User: How can a nanobody grip a site where a helix runs through a loop into a strand, mixing greasy side chains, charge and polar backbone? The target is a CobE/GbiG C-terminal domain-containing protein from Alphaproteobacteria.

Target: MIAGIGFKSTVTITSFNELFESYIKRYSAFTVATSKEKAINAVFLKFVSTNHLKLVQIEEDAIYNIITPTVSHLSKKFKNVGSFCEAAALAAGGSASKIICERKISSDRLATIAIAETDGD

Starting nanobody: QVQLVESGGGLVQVGGSLRLSCVVSGSISSIYWIGWYRQAPGKRREMVADISSNGRIDYAGSVKGRFTISRDNAKKTSYLQMNNVKPEDTGVYYCRLQGSYLYWGQGTQVTVSS

Structure prediction before any mutation:
Amino acid sequence: MIAGIGFKSTVTITSFNELFESYIKRYSAFTVATSKEKAINAVFLKFVSTNHLKLVQIEEDAIYNIITPTVSHLSKKFKNVGSFCEAAALAAGGSASKIICERKISSDRLATIAIAETDGD
Amino acid sequence: QVQLVESGGGLVQVGGSLRLSCVVSGSISSIYWIGWYRQAPGKRREMVADISSNGRIDYAGSVKGRFTISRDNAKKTSYLQMNNVKPEDTGVYYCRLQGSYLYWGQGTQVTVSS
């Protein structure tokens, strides 16, 4: 199980903790994936380290050609991808992976998550 | 400044064994994951084995049962014991450390010959 995570630069630890409790724990998705550019964010890195999550950095060009079940307007406008978190989860999960939890958003709307099932389970 | 130094690479015969070491030096507050990734010519870098600070271990399916990862926290060192090596194990082996940031070593070549 892989969690693809997207977020705005204004994200908080509360945003990530909500997604952890609501989705990461429920799906046992303790490997998290995001873009190399997002993976330098200090709040995100603290969240990852605090929860002992394994981080997978995805090259942005690996995300662009991925077909996603849902479409985020901001992801389409700025990243030319349907749903960034779904695309990140699928990129990290590989060609045989599939989305089992479609894009969800934190209550403050600052962070998103999707869960992919990998072939090697 | 954090540095990862791999050693132990080289030439090994099919079915043989090799032990890789990764020594972490410099100022680092925490090591949450330390592991080994490899890249064969023309292929993407792939995870081989990874070990967390709380004892969780992940292996690639292709090496499970043949390779063993371990760590020595006092020496800040990770080991990869490679047994029953196959030609497809040939590649550059990189140490990766997940702490406050991600760090990579320069790599060590492993070549499996018949």

Model: Binding strips water from polar groups, so the binder has to supply new partners while fitting the nonpolar surface between them. All structures and binding outcomes here are computed predictions, not measurements. Numbering is sequential along each chain, with no antibody scheme.

User: The first trial changes the binder's arginine 56 to glutamine. In CDR2, the arginine hydrogen-bonds to the backbone of target His52.

Model: It ranks worse, and no reliable pose emerges. Glutamine can donate hydrogen bonds, but may lack the reach or charge needed here.

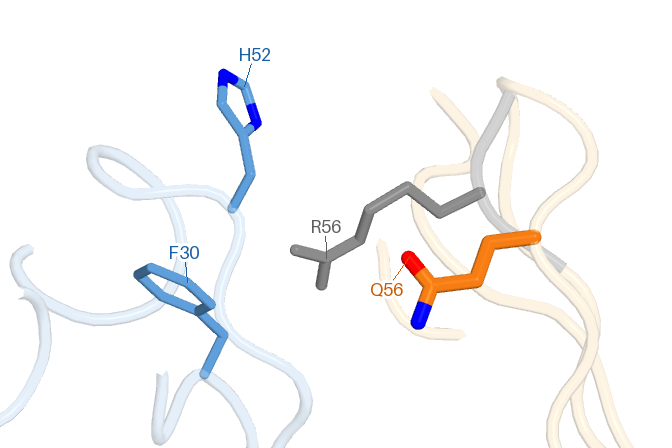
Arginine 56 to glutamine near target Phe30 and His52, with the old side chain gray, the new one orange and target residues blue. Throughout, dashed lines are the polar contacts of just the one model drawn; a bond that most other predictions lack is treated as absent in the text.

User: What about tyrosine 32 to leucine, in CDR1? The tyrosine rests against Ser49 in the target's helix.

Model: The modelled interaction gets stronger, making this the current lead. Leucine touches both target Ser49 and His52, though binder Tyr101 loses target Leu45. A smaller side chain may settle closer to the helix's end.

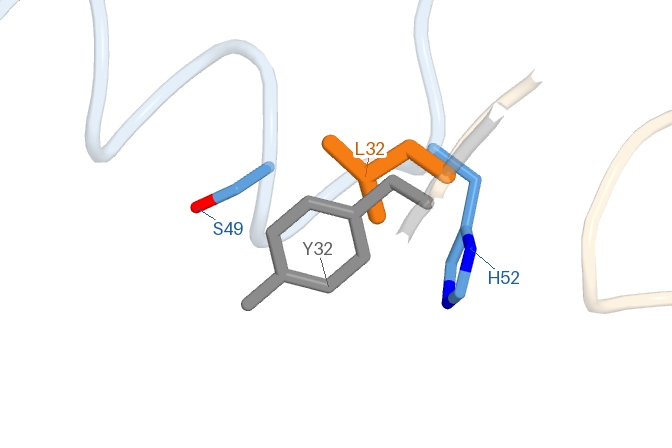
Tyrosine 32 to leucine, with target Ser49 and His52.

User: And from there, leucine 32 to phenylalanine, where leucine meets those two residues?

Model: That ranks worse. Phenylalanine keeps only target Ser49, and binder Trp33 and Asn54 lose contacts with target His52. The ring probably holds the neighboring loops away.

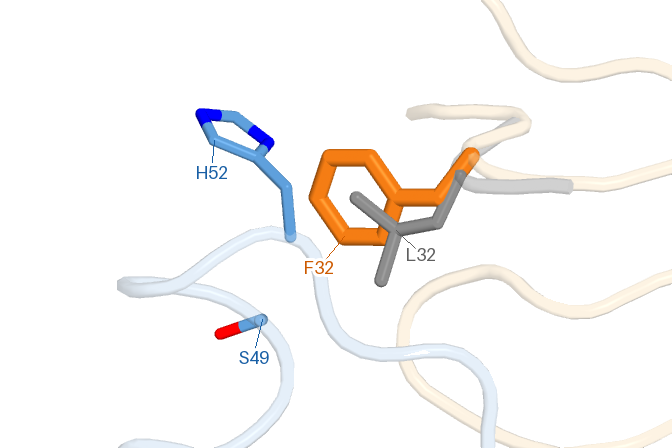
Leucine 32 to phenylalanine, with target Ser49 and His52.

User: Next come serine 53 to lysine and arginine 56 to tyrosine. In the current lead, this CDR2 serine hydrogen-bonds to target His52, and the arginine lies against target Phe30.

Model: The pair is far less likely to bind, by the model, which finds no convincing pose. Either swap could disturb CDR2's fit; this trial cannot separate them.

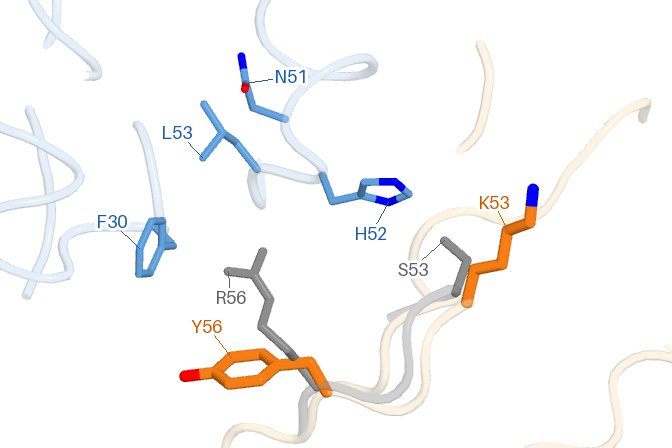
Serine 53 to lysine and arginine 56 to tyrosine, overlaid on the earlier pose beside target Phe30, Asn51, His52 and Leu53.

User: In CDR3, what about arginine 96 to valine with leucine 102 to methionine? The arginine hydrogen-bonds to target Leu55's backbone, and the leucine touches target Gln57.

Model: Together they are predicted to be very damaging, leaving the pose uncertain. Valine's side chain cannot hydrogen-bond to the strand, a plausible cost, but methionine may contribute too.

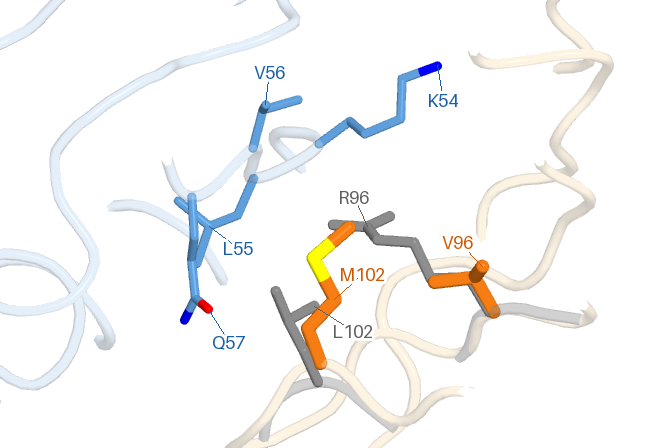
Arginine 96 to valine and leucine 102 to methionine, overlaid on the earlier pose beside target Lys54, Leu55, Val56 and Gln57.

User: How does aspartate 50 to phenylalanine fare? This CDR2 aspartate packs against target Lys54 and forms a salt bridge with it.

Model: It ranks far worse, with no dependable pose. A bulky, neutral ring presumably deprives the lysine of a countercharge.

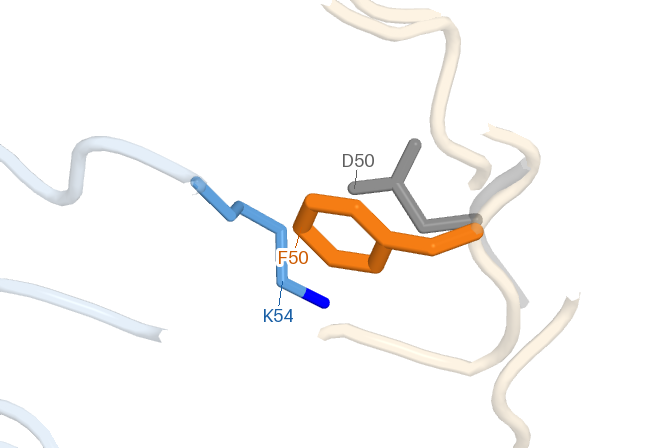
Aspartate 50 to phenylalanine, overlaid on the earlier pose beside target Lys54.

User: And serine 53 to aspartate, replacing the hydroxyl that bonds to target His52?

Model: This swap is predicted to be advantageous and joins Leu32 in the current lead. Aspartate keeps the bond, while binder Trp33 gains packing and a backbone hydrogen bond with target Leu53. The carboxylate may hold the histidine more firmly, helping seat the tryptophan.

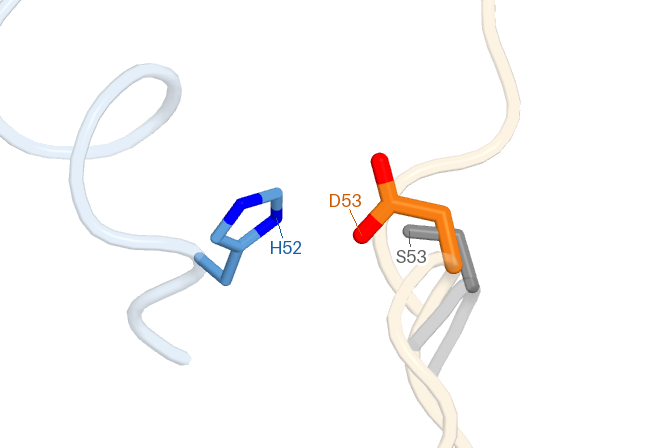
Serine 53 to aspartate, with target His52.

User: What happens with aspartate 50 to threonine, again at the salt bridge to target Lys54?

Model: The modelled interaction gets much weaker, and the placement is unreliable. Threonine is small and polar, which suggests that missing charge matters even without added bulk.

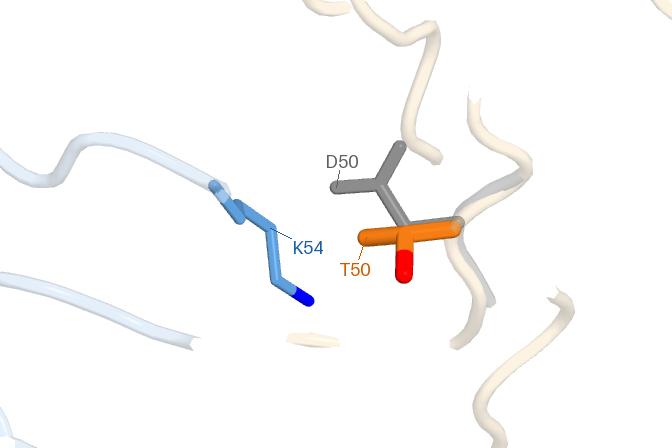
Aspartate 50 to threonine, overlaid on the earlier pose beside target Lys54.

User: Suppose we change leucine 102 to arginine, where leucine leans on target Gln57.

Model: The design ranks far worse and lacks a trustworthy pose. A long, charged side chain may be hard to accommodate against this part of the strand.

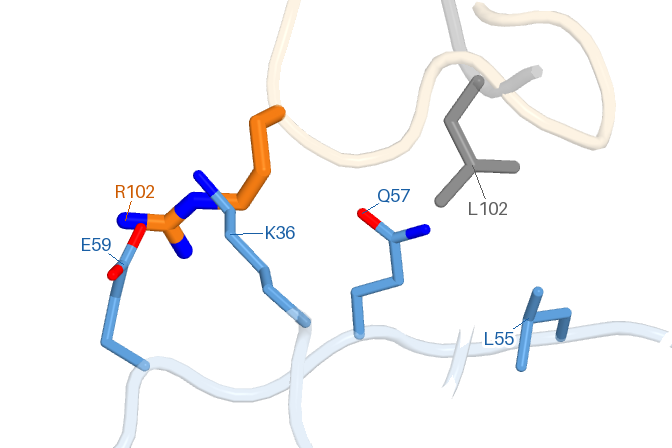
Leucine 102 to arginine, overlaid on the earlier pose beside target Lys36, Leu55, Gln57 and Glu59.

User: And aspartate 50 to arginine, at the position paired with target Lys54?

Model: Binding becomes far less likely, by the model, with no credible pose. Arginine probably repels the lysine, and like phenylalanine and threonine it removes the negative charge.

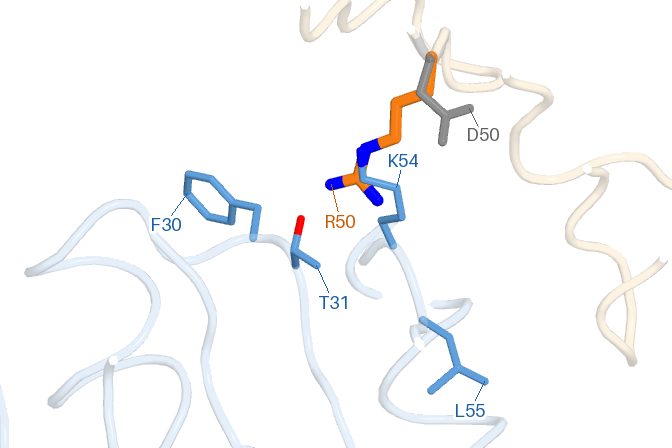
Aspartate 50 to arginine, overlaid on the earlier pose beside target Phe30, Thr31, Lys54 and Leu55.

User: What does arginine 56 to tyrosine do alone? The arginine lies against target Phe30.

Model: It is predicted to be very damaging. Tyrosine makes no lasting target contact, so arginine's flexible reach and charge seem to matter, as with glutamine. This swap could account for the earlier paired result, leaving lysine at binder position 53 unjudged.

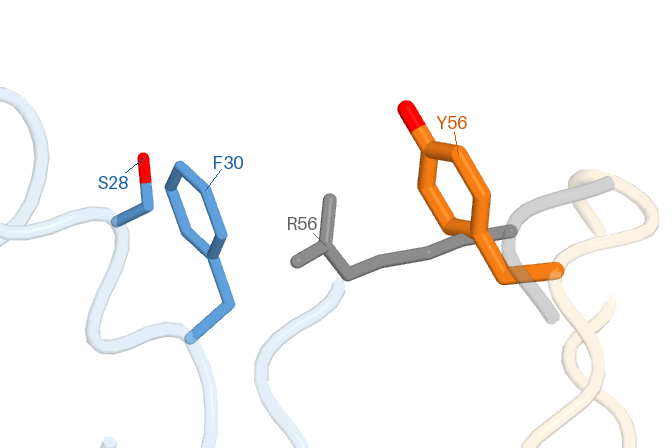
Arginine 56 to tyrosine, with target Ser28 and Phe30.

User: Now tryptophan 33 to aspartate, in CDR1. The tryptophan packs against target Leu53 and Lys54, and hydrogen-bonds to the backbone of target His52 and Leu53.

Model: This ranks far worse, and the model cannot place it with confidence. A nearby lysine apparently cannot compensate for losing the broad ring and its hydrogen-bond donor.

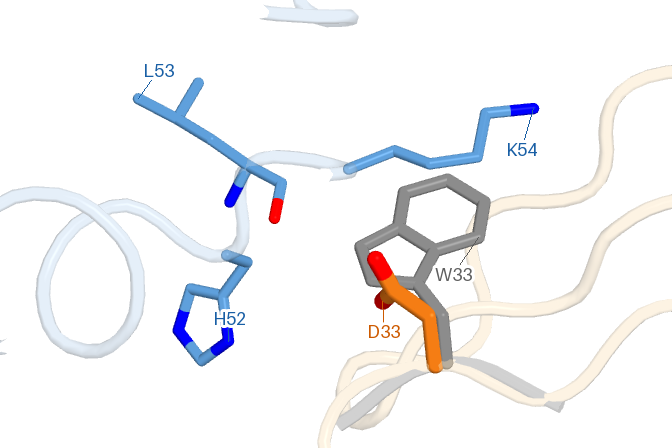
Tryptophan 33 to aspartate, overlaid on the earlier pose beside target His52, Leu53 and Lys54.

User: How about leucine 32 to threonine? In the current lead, leucine touches target Ser49.

Model: The modelled interaction gets weaker. Threonine touches target His52 instead. Given the aromatic results, this spot seems to prefer a medium-sized, nonpolar side chain.

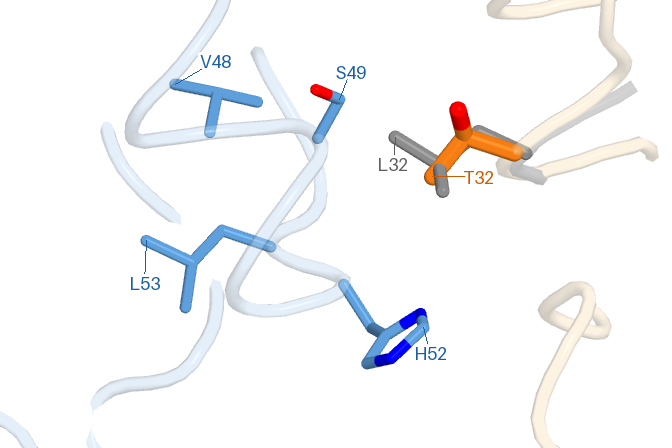
Leucine 32 to threonine, with target Val48, Ser49, His52 and Leu53.

User: And leucine 102 to alanine, shortening the side chain that meets target Gln57?

Model: Alanine ranks worse. It keeps no consistent target contact, probably because a methyl group is too short.

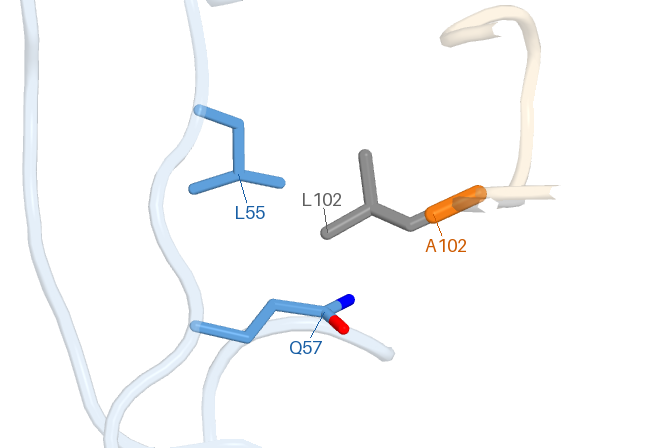
Leucine 102 to alanine, with target Leu55 and Gln57.

User: Take asparagine 54 to isoleucine with leucine 102 to isoleucine. The CDR2 asparagine rests on target His52, and the leucine on target Gln57.

Model: The pair is more likely to bind, by the model, and both swaps enter the current lead. Binder Ile54 still packs against target His52, while Ile102 only grazes target Leu55 and Gln57. Nonpolar cover may suit the histidine ring, but the contacts do not clearly explain the gain, and neither swap can be credited alone.

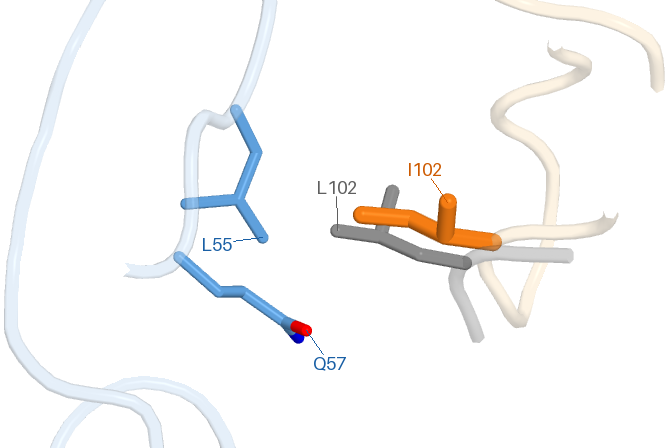
Leucine 102 to isoleucine, one of the paired swaps, with target Leu55 and Gln57.

User: What about aspartate 53 to histidine? The aspartate both packs against and hydrogen-bonds to target His52.

Model: The modelled interaction gets much weaker. The new histidine finds no stable contact, and binder Trp33 and Arg56 lose their bonds to the backbone of target Leu53 and Asn51, respectively. The ring may be too large for a spot that accepts serine and aspartate.

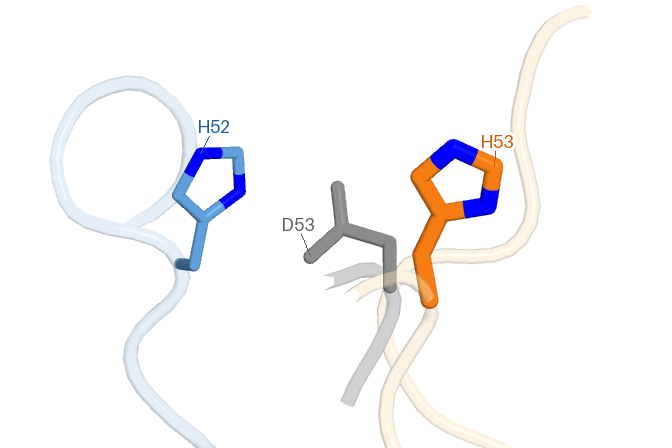
Aspartate 53 to histidine, with target His52.

User: And tyrosine 59 to lysine? This CDR2 tyrosine just brushes target Gly120.

Model: It is predicted to be tolerated, ranking about the same, so the current lead keeps tyrosine. Lysine makes no persistent contact, suggesting a peripheral position.

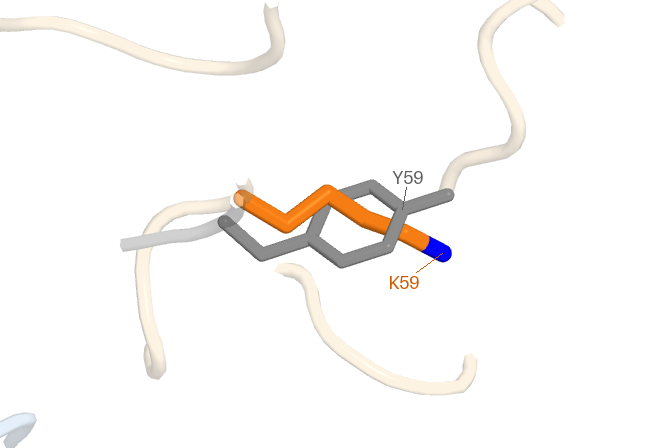
Tyrosine 59 to lysine, with no target residue close enough to draw.

User: Which design is best overall?

Model: The one carrying Leu32, Asp53, Ile54 and Ile102. It ranks far better than the start, and its predicted interface is confident.

Final nanobody: QVQLVESGGGLVQVGGSLRLSCVVSGSISSILWIGWYRQAPGKRREMVADISDIGRIDYAGSVKGRFTISRDNAKKTSYLQMNNVKPEDTGVYYCRLQGSYIYWGQGTQVTVSS

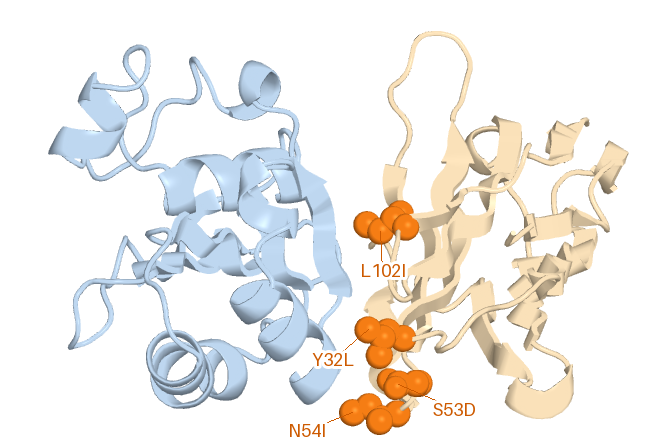
The final complex, with the target pale blue, the binder pale orange and side chains that differ from the start as orange spheres.

User: So what does this target want from a binder?

Model: The predictions favor a grip centered on target His52 through Leu55. Target Lys54 wants negative charge, supplied by binder Asp50 and Asp58. Target His52 suits a compact hydrogen-bond acceptor, binder Asp53, with Ile54 alongside.

The target's backbone wants hydrogen-bond partners. Binder Trp33 provides one along with broad packing, Arg56 reaches target Asn51 and His52 while lying against Phe30, and binder Arg96 and Gln98 engage the strand at target Leu55. Binder Lys64 also bonds to the backbone of target Gly120. Of these, only Trp33 and Arg56 are tested singly.

At binder positions 32 and 102, the predictions favor medium-sized aliphatic side chains. They argue against aromatics or threonine at 32, alanine or arginine at 102, histidine at 53, giving up Trp33 or Arg56, and removing the negative charge at 50.